Designing a minibinder against an MPN domain-containing protein

The target was an MPN domain-containing protein from Mycoplasmatota, possibly a single domain of it.

Target sequence: MILKEVPVWDRPREKALNEGIKSLSNAELIAILLRTGVKEQSVLSLSQAILAKLNQMNDLSEITVNELCSIKGIGPAKAITVLAGIELGLRILKFAPEKIKLNTPQRVFNLLKDELKPLKQETLIALYLNVKGELIIKKTLFVGTVNLIVIDAKEIFKWAYKHSASAIILVHNHPSGDPTPSQQDLQMTKVLLQQADALGFVIIDHIVIGDRFFSMKQQTNLFNC

Starting minibinder sequence: MSEREFLRELIRYHKNRFERLRREFYRAKGKKARRKAKRKAIRKAHLFMRRYKELRKMTGDKPDEEIDRDLEEIKREMEEIERQ

Every structure and outcome here comes from computational prediction, with no affinity measured.

We began with R17→Q in the binder's first helix, where the arginine lay against target D197 and formed a salt bridge with it. Predicted binding was reduced, so we kept the starting design. The variant had no reliable pose, which left it unclear why glutamine fared worse.

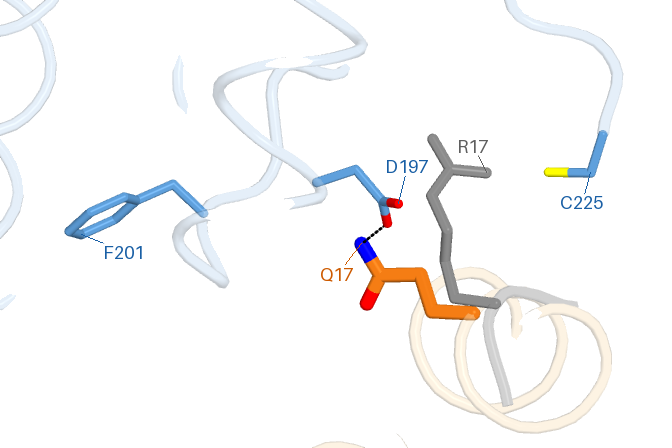
R17→Q near target D197, F201 and C225, with the old side chain gray, the new one orange and target residues blue. The close-ups each come from a single predicted structure, whose polar contacts are dashed; only those that persist from model to model count as bonds in the text.

In the same helix came E3→D. The glutamate touched target K101 and K132, forming a salt bridge with K101 while sitting near the like-charged E134. Predicted binding was essentially unchanged, and E3 stayed. Aspartate preserved those interactions, suggesting that a shorter acid could serve the lysines equally well.

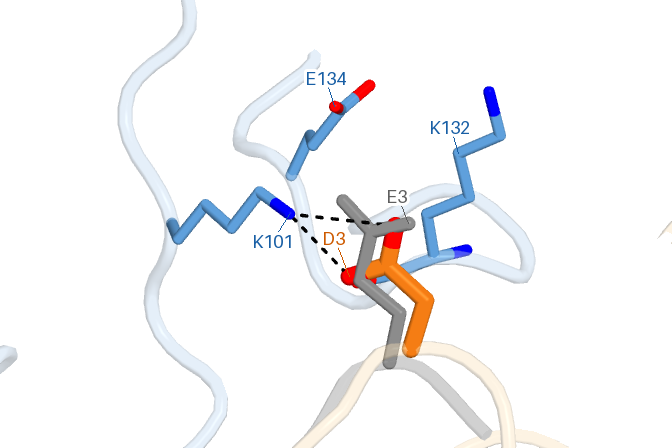
E3→D beside target K101, K132 and E134.

The next variant combined F6→H and H14→R in the first helix with E54→Q in the second. F6 nestled among target N103, L129, V131, K132, G133 and I204, while H14 only grazed target V202 and E54 grazed V131. Together they were predicted to destabilize the complex severely and were dropped. No dependable pose emerged. A polar histidine may have suited the partly hydrophobic site of F6 poorly, but the three effects could not be separated.

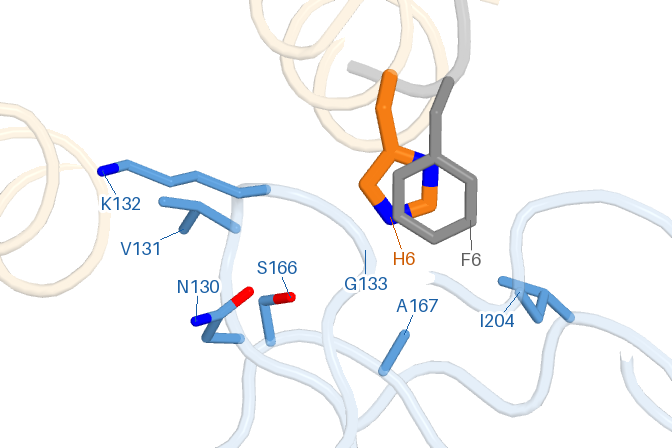
F6→H among target V131, K132, G133 and I204.

We then tried H14→Y, replacing the histidine that skimmed target V202. Predicted binding improved, making this the best design so far. Tyrosine packed against V202 and hydrogen-bonded to the backbone of target G200. Its longer reach probably let the ring cover a hydrophobic side chain while the hydroxyl found a polar partner.

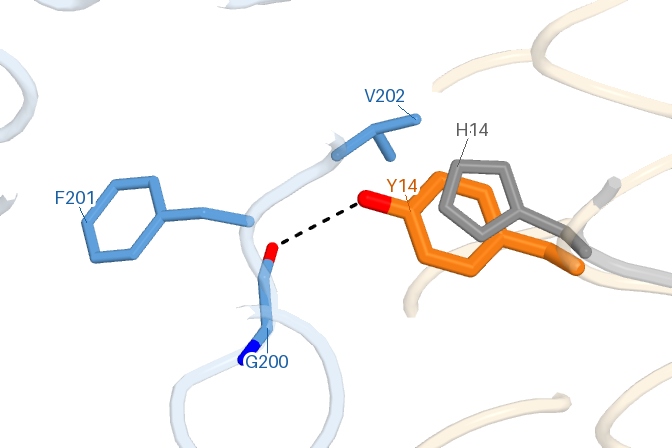
H14→Y beside target G200, F201 and V202.

Next door, Y13→K replaced a tyrosine that now hydrogen-bonded to target D197 and rested on V202. Predicted binding fell sharply, and we retained Y13. There was no trustworthy pose to inspect, but a flexible, charged lysine was plausibly a poor substitute for a ring against valine.

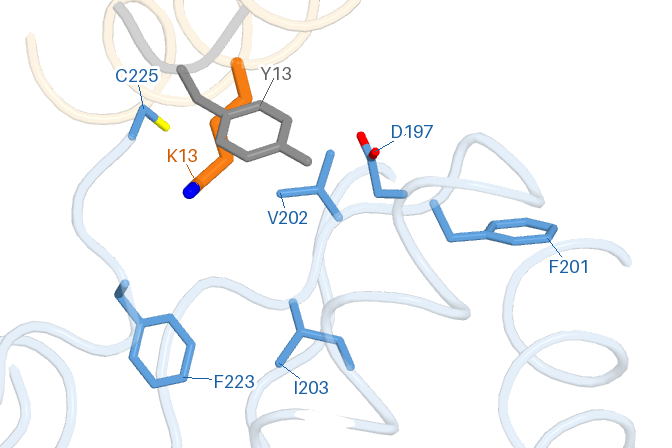
Y13→K near target D197, V202, F223 and C225.

L7→I changed a first-helix leucine that leaned on target V131. This mutation was predicted to destabilize the complex and was set aside. Its pose was uncertain. Both side chains are hydrophobic, but isoleucine branches closer to the backbone and may have fitted this spot less comfortably.

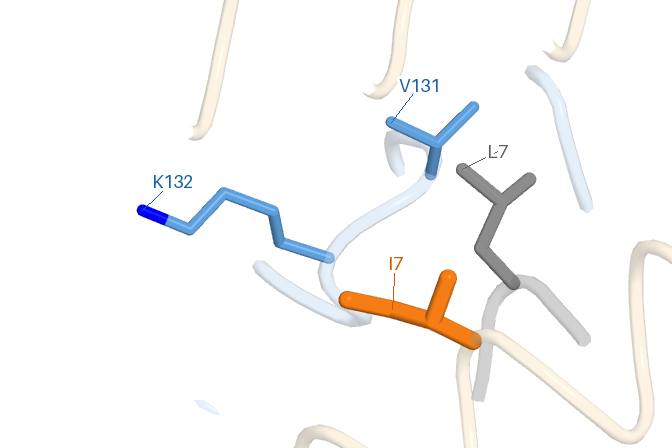
L7→I beside target V131 and K132.

We next paired I11→L in the first helix with L55→Y in the second. Neither original residue touched the target consistently. The pair was predicted to stabilize the complex, and both mutations were carried forward. L11 remained out of steady contact, whereas Y55 packed against target V131 and K132. Elsewhere, binder E3 gained a salt bridge to target K132, binder E54 a hydrogen bond to target S166, and binder M58 a contact with target N130, while L7 lost touch with V131. The larger ring may have drawn the second helix into the interface, although neither mutation was tested alone.

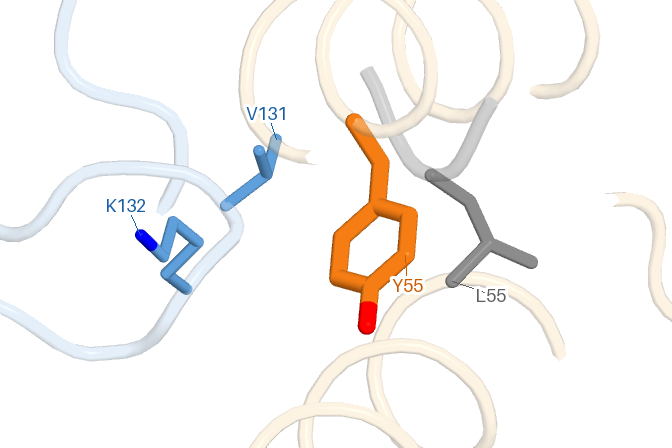
L55→Y beside target V131 and K132, with the old binder laid onto the new pose.

R17→P revisited the arginine that packed against target D197 and formed a salt bridge with it. Predicted binding improved, and this became the best design so far. Proline only brushed D197, while binder Y13 lost its hydrogen bond to D197 and gained contact with target I204. The arginine's salt bridge was therefore dispensable in this model. Proline usually disrupts helices, and here a local change of shape may have reseated Y13, something glutamine would be less likely to do.

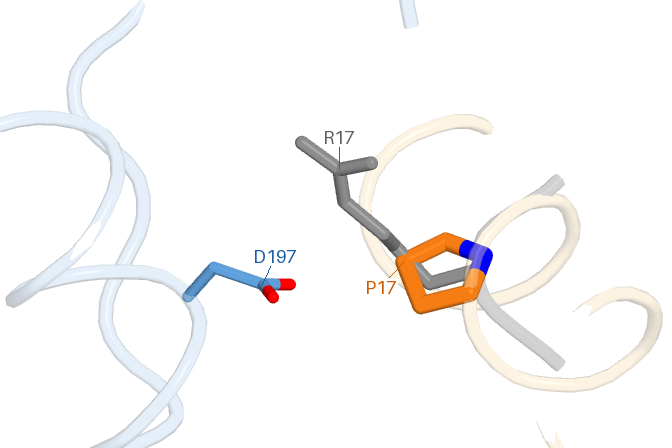
R17→P beside target D197.

Then came L10→I in the first helix, D61→R in a loop and M78→E in the third helix. L10 touched target V131, S166 and V202, while the other two had no steady target contact. The combination was predicted to stabilize the complex, so we kept all three. I10 exchanged V202 for target A167, and R61 and E78 stayed out of contact. Binder F6 also reached A167, and binder R12 met target C225, though it approached the like-charged K217. Binder Y55 lost contact with target K132. A closer fit around A167 might explain the gain, but no single mutation could be credited.

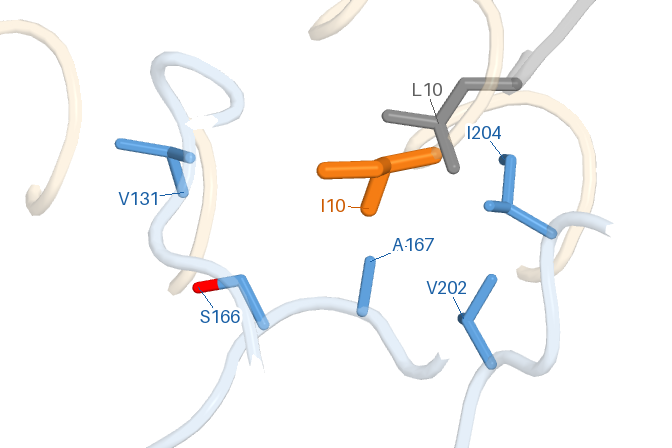
L10→I among target V131, S166, A167 and V202.

Another variant joined L7→H with E54→K. Both original residues now touched target V131, and E54 also hydrogen-bonded to target S166. Predicted binding was greatly reduced, and we discarded the pair. With no reliable pose, we could only suspect the added polarity beside V131, the loss of a hydrogen-bond acceptor for S166, or both.

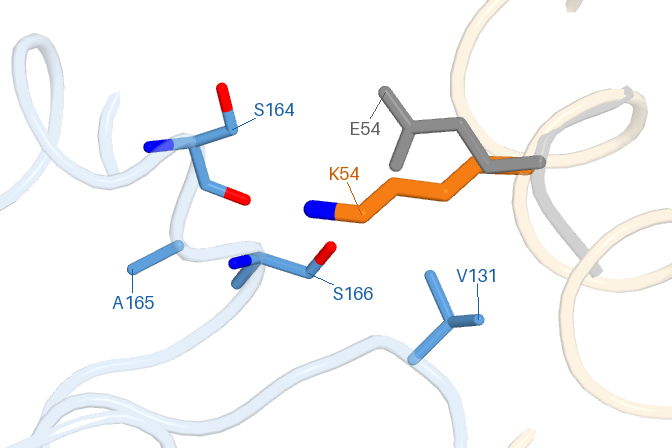
E54→K near target V131, A165 and S166, with the variant laid onto the earlier design's pose.

E3→F replaced the glutamate that formed salt bridges with target K101 and K132, close to E134. A large drop in predicted binding followed, so E3 remained. The model could not place this variant with confidence. Since aspartate had been tolerated, the likely problem was trading a negative charge for a bulky, uncharged ring beside the lysines.

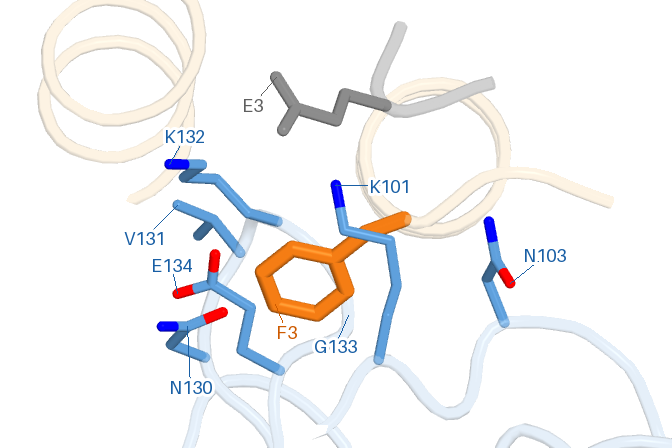
E3→F near target K101, K132 and E134, with the variant laid onto the earlier design's pose.

We then combined F6→K, R20→I and Y55→K. F6 occupied its site around target L129, V131 and A167, R20 formed a salt bridge with target D197, and Y55 rested on V131. This variant was predicted to destabilize the complex strongly and was not kept. It lacked a credible pose. Putting charges in place of packed rings and removing a salt bridge could each have contributed.

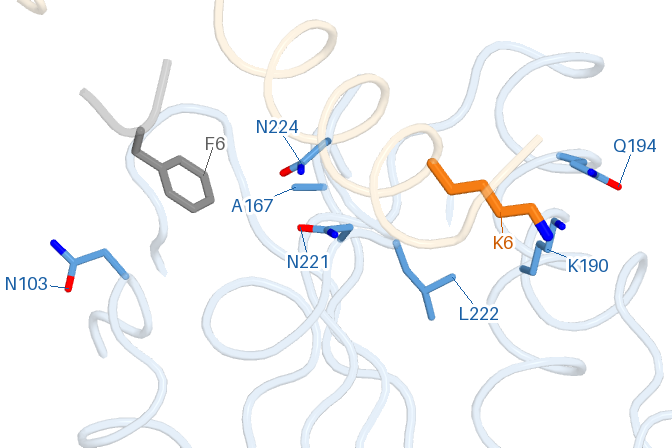
F6→K with target residues including N103, A167, K190 and Q194, the variant laid onto the earlier design's pose.

T59→E changed a second-helix threonine that lay against target K132. Predicted binding was much reduced, and we stayed with threonine. An acid beside a lysine might sound attractive, but no dependable pose resulted. Perhaps the longer side chain crowded the site or was repelled by target E134.

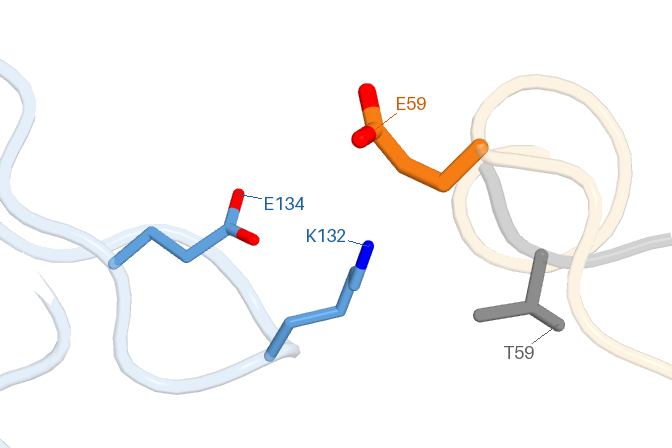
T59→E near target K132 and E134, with the variant laid onto the earlier design's pose.

F6→H appeared again, with R51→Q and M58→F in the second helix. F6 still filled its site beside target V131. R51 touched target V131 and S166 and hydrogen-bonded to the backbone of A165, while M58 lay across target N130, V131 and K132. Predicted binding dropped steeply, and none of these mutations was retained. The pose was again unreliable. Every variant lacking F6 had fared badly, suggesting that its ring mattered, but each had carried other mutations too.

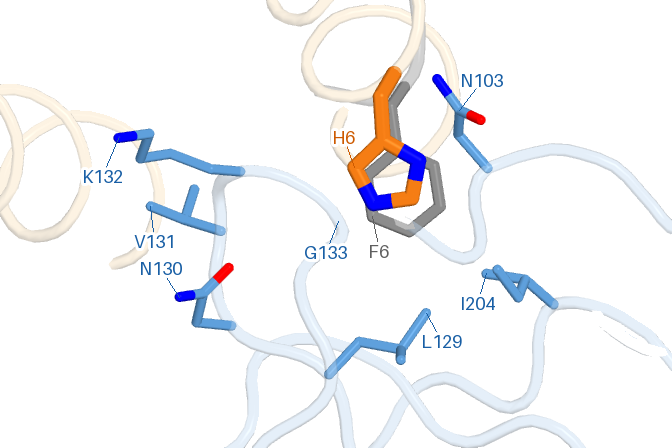
F6→H among target N103, L129, V131, K132 and I204.

N16→V replaced a first-helix asparagine that packed against target C225 and hydrogen-bonded to its backbone. Predicted binding stayed about the same, so N16 remained. Valine kept the packing without the hydrogen bond, which suggested that the bond added little or that hydrophobic contact made up for it.

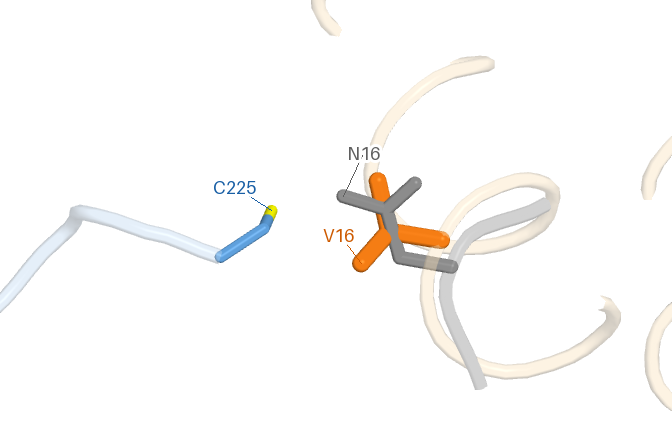
N16→V beside target C225.

The best design overall carried L10→I, I11→L, H14→Y, R17→P, L55→Y, D61→R and M78→E. Its interface was modelled with confidence, and its predicted binding was greatly improved over the start.

Final sequence: MSEREFLREILRYYKNPFERLRREFYRAKGKKARRKAKRKAIRKAHLFMRRYKEYRKMTGRKPDEEIDRDLEEIKREEEEIERQ

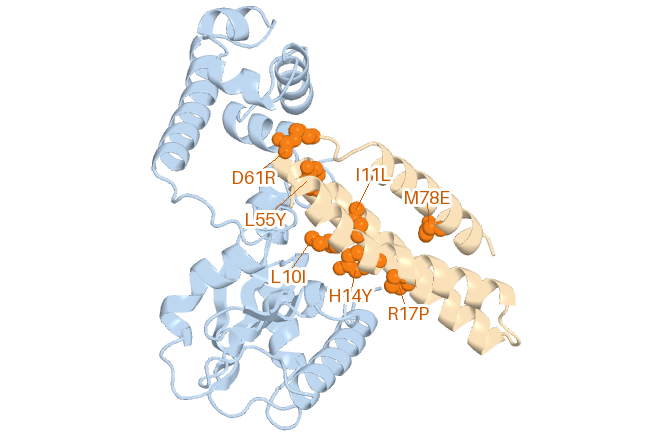
The final complex, with the target pale blue, the binder pale orange and side chains that differ from the start as orange spheres.

So what did this target want? The predictions favored hydrophobic cover around target V131 and A167, supplied by binder F6, L7, I10, Y55 and M58, though several of these were changed only in combination. Around target V202, they favored tyrosines at binder positions 13 and 14, whose rings packed while their polar groups could reach the target's backbone. Binder position 3 called for an acid, either glutamate or aspartate, facing target K101 and K132. Binder R51 and E54 supplied hydrogen bonds at target A165 and S166, and binder R20 and K44 paired with target D197, although their individual contributions were not isolated. Binder position 17 did best with proline, and position 16 accepted asparagine or valine.

The predictions argued against lysine at binder position 13, phenylalanine at 3, glutamate at 59, glutamine at 17 and isoleucine at 7. More tentatively, they discouraged polar or charged replacements for the hydrophobic side chains surrounding target V131.